# Reading the interface of a minibinder for a PGAP1-like protein

Target, a PGAP1-like protein from Methylobacterium: MDDLILEYRLDDLWGYYEDADFRAAARARLRDALAAAASDTVLIAAHSMGGLIAYDVLRAAEADGTPMPRCDLVTLGAPLGLAELKLKLADEHGDLRVPAALAAWTNLMDRQDIATVGDDLAALYTPNAAGVRVRDVPVINAYRRPDGAENRHKSYGYLRTPEFARVVAGFLDAAA

Starting 64-residue minibinder: MTKIIIAFLNKEVEFDIDEGKVNITRLDSDDDDDEEEEEIELEVDDDEDVLDVLIDIADEIFDD

Computed backbone of the complex, before any changes:
């Protein structure tokens, strides 16, 4: 990975992999919330590192028997296609499979977002037993800082895309 | 129950959606003895109101 892309990954990415207590706390918070919701209809909207944590939590839960809801996942600028992260994920989980708990996985990425540079996730993550595969949906993150500079990784910019609105609306319609 | 969980690295917000209402809970626990109980209930008319609430709350809570 290129050191010139430090502002997206410096503290949080290295903290996640280098600090086992930090990583365990981050996973436990989401794992516990999902386990408590095991009888609910759930959509997880996970931005950036949150998408990595969601993948890890869902894969670990299927391996250790922690109950999970059947859920939809929408990832927003998640770095799940970066080569170094793919290696770490495969080392931990044995393969790069769509987690078993997912009924749908929509991946929203701006192709100019540094975190999402690389292959589409559908080419990298194999379908789960139910046949669920990643649906990669390119978006335009139009966020501008107050000084006018672009930040194609900003969560606010992803949340305002019509593609995200359609994912939420589809989830709510199906849950009704 | 229908839930939407918006998840960043160290912060999650849970939206419990029940006809005409959204309960918003911030999942930010330091440990068991100091659990944070930030709950907000809002009335909503339709799915577009739910989306507006999600965006507004996420913008308030997450600084990326």
């Amino acid at each position: 990975m290129d050191d010139l892309i430090l502002e997206y990954r410096l503290d949080d990415l290295w903290g996640y992999y280098e600090d086992a207590d930090f990583r365990a706390a981050a996973r436990a918070r989401l794992r516990d919330a999902l386990a408590a919701a095991a009888s609910d209809t759930v959509l997880i909207a996970a931005h950036s590192m949150g998408g990595l944590i969601a993948y890890d939590v869902l894969r670990a839960a299927e391996a250790d028997g922690t109950p999970m809801p059947r859920c939809d996942l929408v990832t927003l600028g998640a770095p799940l296609g970066l080569a170094e992260l793919k290696l770490k994920l495969a080392d931990e989980h044995g393969d790069l499979r769509v987690p078993a708990a997912l009924a749908a996985w929509t991946n929203l990425m701006d192709r100019q977002d540094i975190a999402t540079v690389g292959d589409d996730l559908a080419a990298l993550y194999t379908p789960n037993a139910a046949g669920v595969r990643v649906r990669d949906v390119p978006v335009i993150n139009a966020y501008r800082r107050p000084d006018g500079a672009e930040n194609r990784h900003k969560s606010y910019g992803y949340l305002r895309t019509p593609e995200f609105a359609r994912v939420v609306a589809g989830f709510l319609d199906a849950a009704a | 129950m229908t839930k939407i969980i918006i998840a960043f690295l160290n912060k999650e917000v849970e939206f419990d959606i029940d006809e005409g209402k959204v309960n918003i809970t911030r999942l930010d626990s330091d440990d068991d003895d100091d659990e944070e109980e930030e709950e907000i209930e809002l009335e909503v008319d339709d799915d577009e109101d739910v989306l507006d609430v999600l965006i507004d709350i996420a913008d308030e809570i997450f600084d990326d």

The binder's first strand paired with the target's strand from Thr41 to His47. The following loop lay near target Asp12, Phe22 and Arg29, while the binder's helix rested on target Tyr156, Leu159, Phe164, Val168 and Leu172.

Nobody measured binding here; all structures and effects came from computational prediction. Each step mutated the parent sequence, meaning the best binder so far, and only improvements were carried forward.

## The paired strand and its neighbours

Step 1 combined Ala7Val and Leu9Ala. Ala7 had packed on target Ala46, and Leu9 on target Asp12, Phe22 and Met49. Think of the pair as a predicted upgrade to binding, and it was kept. Val7 retained the strand's hydrogen bonds and also reached target Leu30 and Gly50, while Ala9 gave up Phe22 and made a backbone hydrogen bond to target Arg29. Valine suits strands and probably filled spare room.

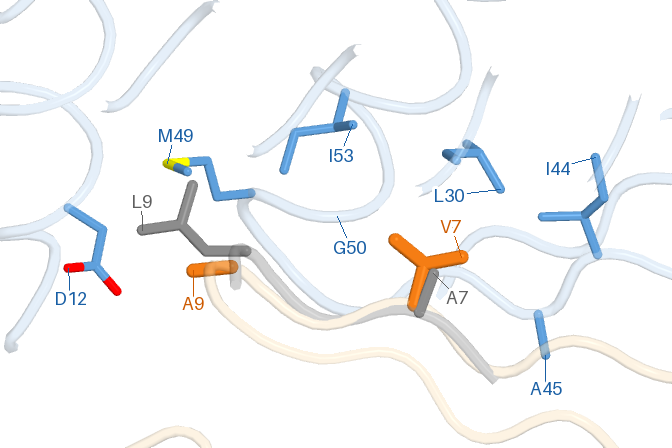
Ala7Val and Leu9Ala near target Asp12, Leu30 and Met49, with old side chains gray, new ones orange and target residues blue. These views use one predicted model apiece and draw its polar contacts as dashes; only those that persist from model to model count as bonds in the text.

Step 2 made Glu12Leu, Ser29Leu and Phe62Gln. Glu12 had lain against target Arg29 and Leu30; Ser29 had only grazed target Arg29, and Phe62 target Lys154. Predicted binding was stronger, so all three stayed. Leu12 packed on target Leu30, Leu29 on target Ala26 and Arg29, and Gln62 on target Lys154. Covering that helix with nonpolar side chains plausibly helped.

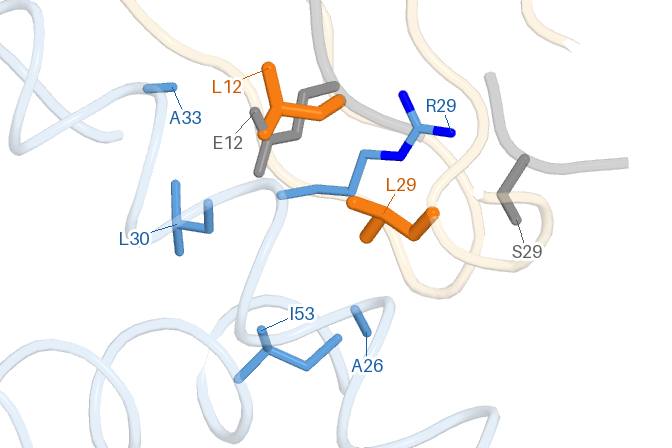
Glu12Leu and Ser29Leu beside target Ala26, Arg29 and Leu30.

Step 3 tried Leu29Ala and Asp32Glu, where Leu29 had covered target Ala26 and Arg29, and Asp32 had brushed the same arginine. These yielded a binder predicted to match the parent sequence. Ala29 kept little contact and Glu32 had nothing steady, suggesting that Leu29 was not the main source of the previous gain.

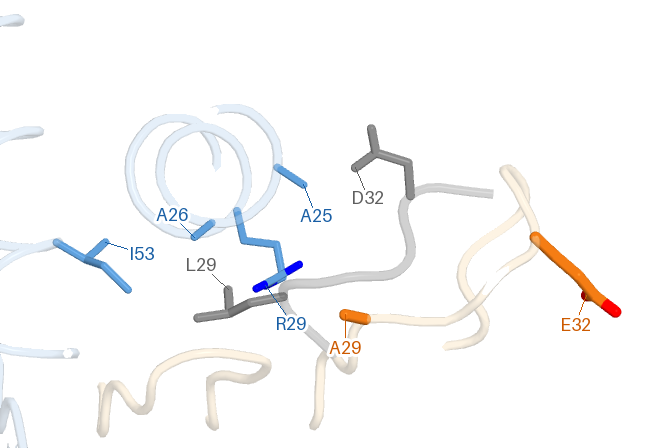
Leu29Ala and Asp32Glu near target Ala25, Ala26 and Arg29.

## The loop and the edges of the site

Step 4 paired Asn10Arg with Asp59Tyr. Asn10 had no steady partner, and Asp59 had rested on target Tyr156. This binder was a stronger predicted hit and became the parent sequence. Arg10 formed a salt bridge with target Asp12 and packed on target Phe22, while Tyr59 put a ring against Tyr156. Either charge pairing or aromatic packing could have been responsible.

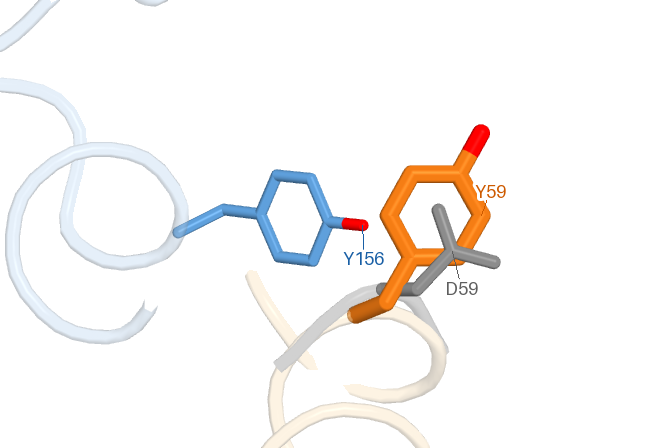
Asp59Tyr beside target Tyr156.

Step 5 introduced Ala9Leu and Gln62Trp. Ala9 had touched target Asp12 and Met49, and Gln62 by then lay on target Tyr156. Under these mutations, computed affinity fell steeply. Yet Leu9 regained target Phe22, and Trp62 reached target His47, Lys154 and Ser155. Binder Leu29 lost its backbone bond to target Ala26, so the extra bulk may have shifted the fit.

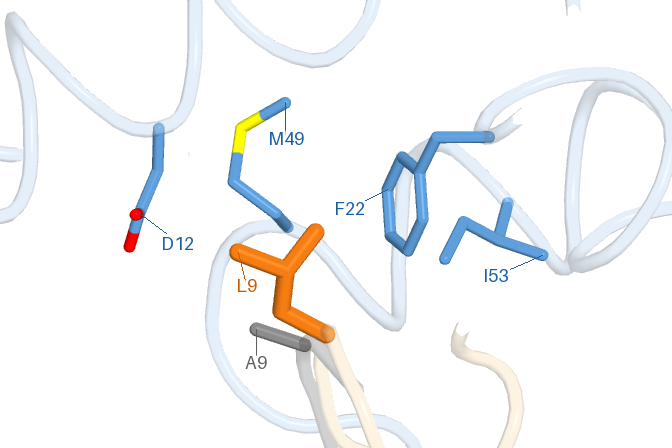
Ala9Leu among target Asp12, Phe22 and Met49.

Step 6 made Thr2Ile, Asp33Asn, Glu36Thr and Leu42Val. Thr2 had packed on target Phe171 and Ala175, Asp33 had skimmed target Arg29, and the other two had no lasting contact. With these in place, the target was predicted to be engaged better, and all four were adopted. Ile2 kept the same partners, Asn33 met target Phe22, and Thr36 and Val42 stayed clear. Shedding two negative charges may have suited this acidic target, but no mutation was isolated.

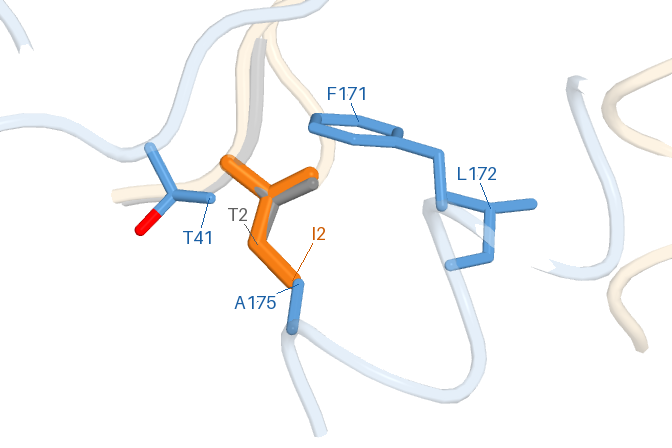
Thr2Ile against target Phe171 and Ala175.

## The helix and the strand beside it

Step 7 tried Glu14Ile and Val50Ile. Glu14 had been at the fringe of target Ala33, and Val50 against target Leu172. Think of these as neutral for predicted binding. Both isoleucines kept the old partners, so the added nonpolar surface apparently found nothing new to cover.

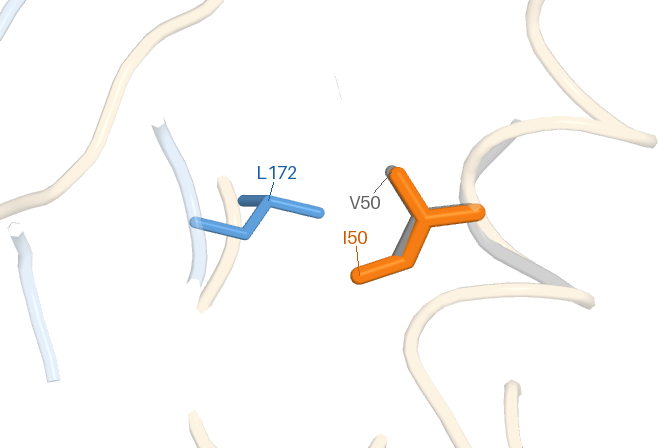
Val50Ile next to target Leu172.

Step 8 combined Ile4Lys, Asn33Phe, Leu51Ala and Asp63Gly. Ile4 had packed on target Leu43 and Phe171, Asn33 on target Phe22, and Leu51 on target Phe164, Ala165 and Val168; Asp63 had no regular partner. Predicted binding was far weaker. The complex could not be placed reliably, leaving no new contacts to read. Putting a charge into a hydrophobic patch at position 4 and trimming Leu51 were the likeliest causes.

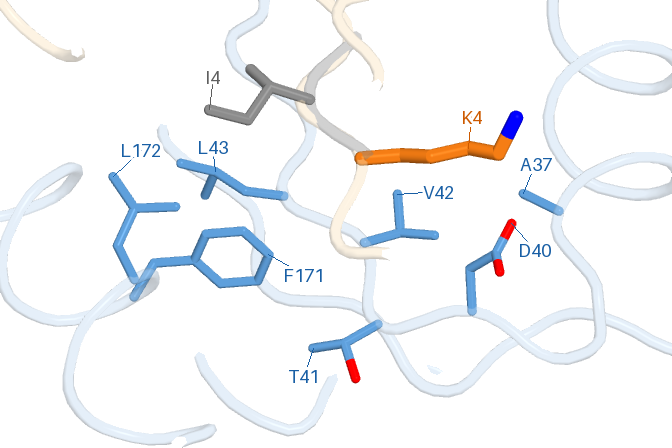
Ile4Lys near target Leu43 and Phe171.

Step 9 made Ile6Thr, Ala9Met, Arg10Ala and Asp64Asn. Ile6 had grazed target Ala45, and Asp64 target Lys154. Ala9 and Arg10 had both contacted target Asp12 and Arg29, with Ala9 also on Met49 and Arg10 on Phe22. The set yielded a looser binder in the prediction. Met9 kept only Asp12 and Ala10 only Phe22, while Thr6 and Asn64 offered little. The loop had lost its salt bridge and backbone bonds to Arg29, perhaps partly through crowding by methionine.

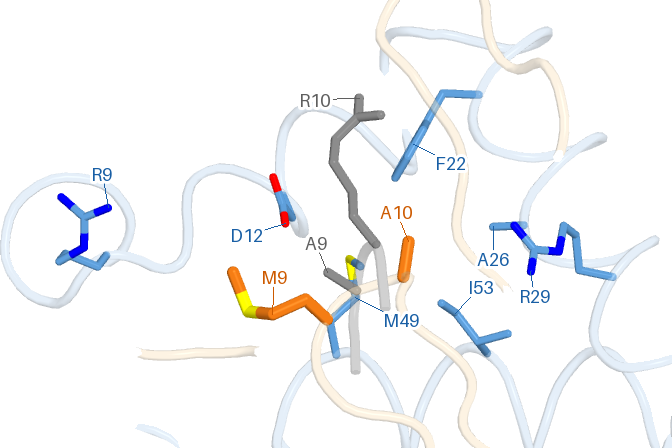
Ala9Met and Arg10Ala near target Asp12, Phe22, Arg29 and Met49.

Step 10 paired Ile2Thr with Lys11Thr. Ile2 had covered target Phe171 and Ala175, and Lys11 had just reached target Arg29. The predicted hit was comparable to the parent sequence. Thr2 kept Phe171 and Thr11 stayed peripheral, so isoleucine at position 2 probably contributed little in step 6.

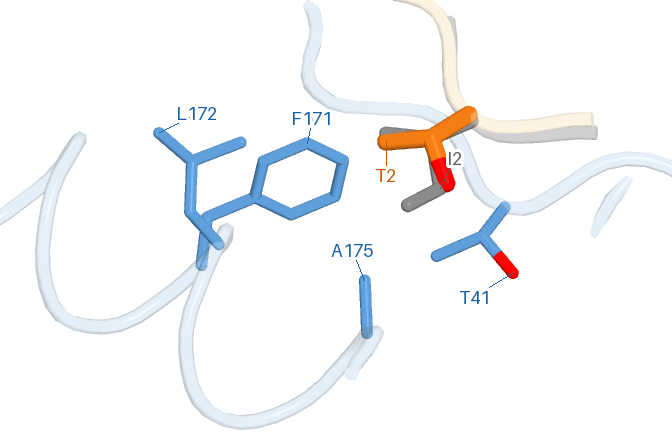
Ile2Thr beside target Phe171 and Ala175.

Step 11 tried Asp28Ser, Val50Ile and Ala58Val. Asp28 had brushed target Arg29, Val50 had met target Leu172, and Ala58 target Leu159. Modelled affinity did not move. Ser28 lost touch, while Ile50 and Val58 kept their partners. These helix positions seemed to tolerate a little more bulk without rewarding it.

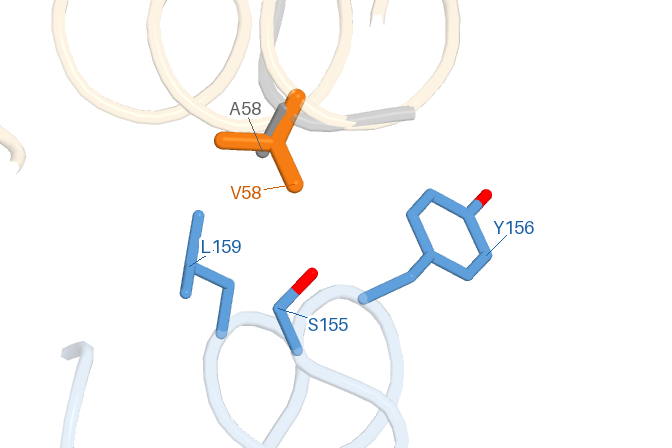
Ala58Val near target Tyr156 and Leu159.

Step 12 made Glu14Val and Leu54Ala. Glu14 had skimmed target Ala33, and Leu54 had packed on target Val168. With these in place, predicted engagement was worse than for the parent sequence. Val14 had no stable contact, Ala54 only grazed target Leu159, and binder Val50 slipped off target Leu172. Position 14 had already tolerated isoleucine, so the missing leucine was the likelier problem.

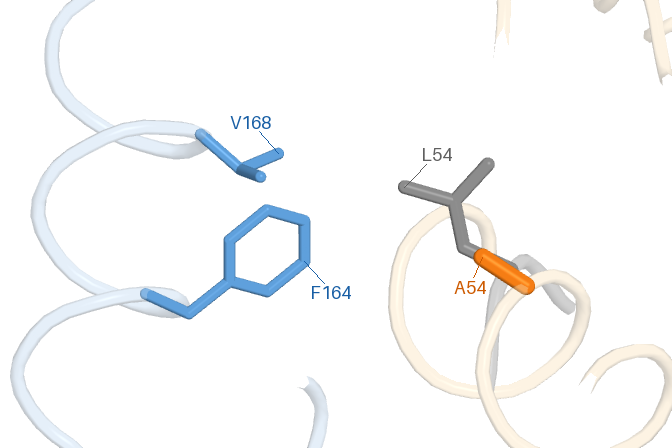
Leu54Ala facing target Phe164 and Val168.

## Packing in the strand, loop and helix

Step 13 combined Val7Leu, Ala9Leu, Arg10Asn and Asn33Asp. Val7 had sat against target Leu30, Ala46 and Gly50, Ala9 against target Asp12 and Met49, and Asn33 against target Phe22; Arg10 had bridged to Asp12. Think of this as a predicted downgrade. Leu7 added target Ile53 and Ala54, and Leu9 added Phe22, but Asn10 lacked the salt bridge and Asp33 lost contact. Overfilling was a plausible cause, as was the added negative charge.

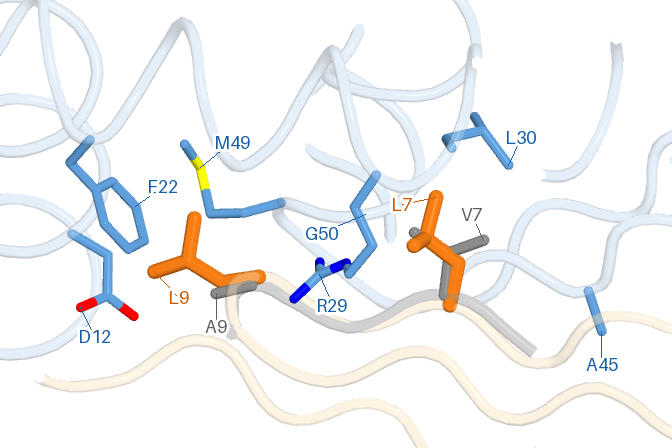
Val7Leu and Ala9Leu among target Phe22, Leu30, Met49 and Gly50.

Step 14 paired Lys11Thr, at the edge of target Arg29, with Leu54Gln, replacing the leucine on target Val168. Computed binding was weaker. Thr11 remained marginal, and Gln54 scarcely reached target Phe164 and Val168. Since Lys11Thr had been tolerated in step 10, this again suggested that position 54 needed a sizeable hydrophobic side chain.

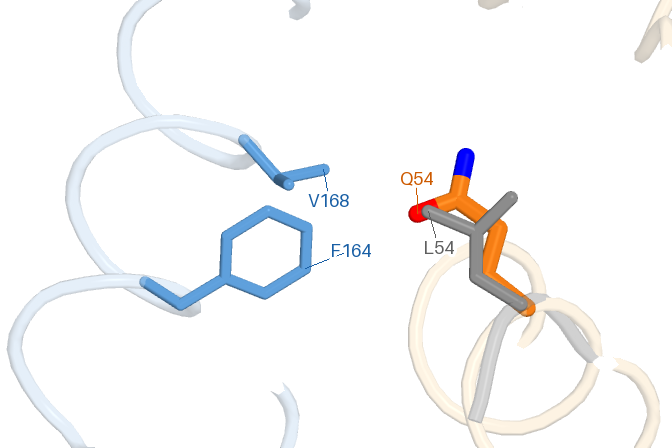
Leu54Gln facing target Phe164 and Val168.

Step 15 made Glu35Asp and Ile55Gly. Glu35 had lightly touched target Arg29, and Ile55 had packed on target Tyr156. These yielded a binder predicted to be looser. Asp35 lost contact and Gly55 kept very little. Glycine both removes packing and destabilizes helices, making it the main suspect.

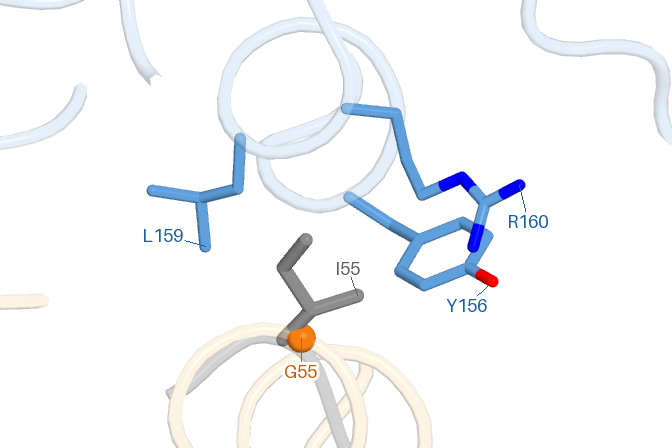
Ile55Gly near target Tyr156, Leu159 and Arg160.

Step 16 tried Ala9Pro and Glu48Gln. Ala9 had contacted target Asp12, Arg29 and Met49, while Glu48 had no steady partner. This was a comparable hit in the prediction. Pro9 kept Met49 and the backbone bond to Arg29, and Gln48 stayed free. Compact proline apparently fitted the loop as well as alanine.

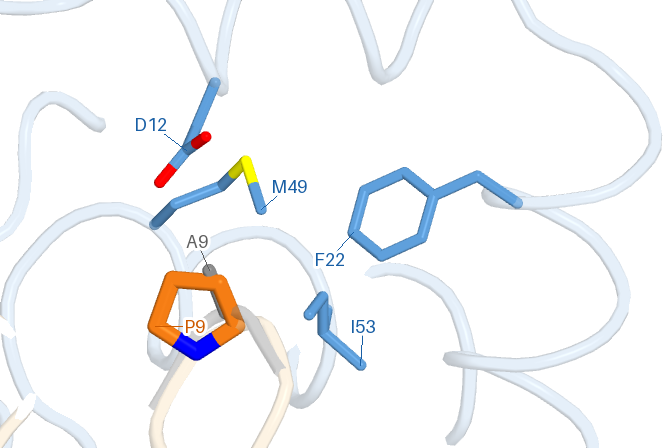
Ala9Pro near target Asp12, Phe22 and Met49.

Step 17 made Met1Leu, Ile5Val, Phe8Tyr and Arg10Gln. Met1 had lain on target Asp40, Ile5 on target Leu30 and Val42, and Phe8 on target His47 and Ser155; Arg10 had paired with target Asp12. Predicted affinity held level. Leu1 and Val5 lost packing but kept the strand pairing, Tyr8 hydrogen-bonded to Ser155, and Gln10 kept target Phe22 and Arg29. The salt bridge therefore looked dispensable, unless another mutation offset its loss.

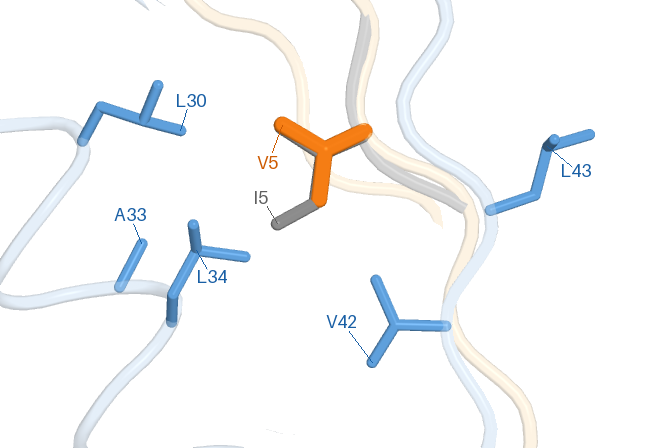
Ile5Val near target Leu30 and Val42.

## What the target wants

The best design came from step 6 and held the mutations of steps 1, 2, 4 and 6. It was predicted to bind far better than the start, with a confidently modelled interface.

Its sequence: MIKIIIVFARKLVEFDIDEGKVNITRLDLDDDNDETEEEIEVEVDDDEDVLDVLIDIAYEIQDD

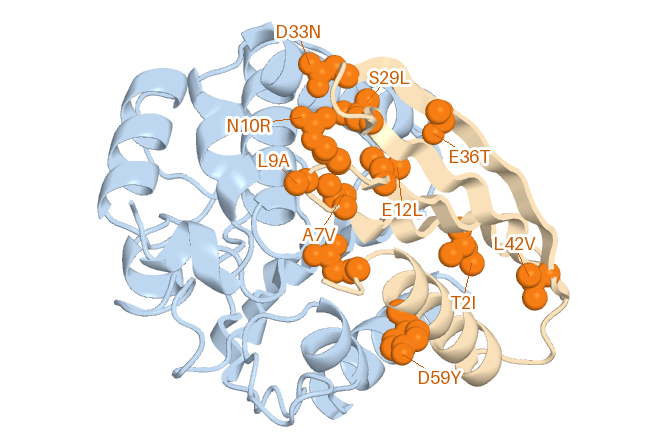
The final complex, with the target pale blue, the binder pale orange and side chains that differ from the start as orange spheres.

The predictions favored a binder strand paired with target Thr41 to His47 and flanked by hydrophobic packing: binder Ile4 on target Leu43 and Phe171, and binder Val7 and Leu12 on target Leu30. Along the binder's helix, they favored sizeable nonpolar side chains at 51, 54 and 55, covering target Phe164, Val168 and Tyr156, with Tyr59 a possible extra.

In the binder's loop, they favored compact alanine or proline at 9 and a long polar residue, arginine or glutamine, at 10. Binder positions 2, 11, 14, 29, 50 and 58 looked forgiving.

The predictions argued against leucine or methionine at 9, alanine or glutamine at 54, and glycine at 55. Lysine at 4, alanine at 51, leucine at 7 and tryptophan at 62 were also suspect. Every step changed several residues, so these remain inferences, but more contacts did not reliably mean better predicted binding.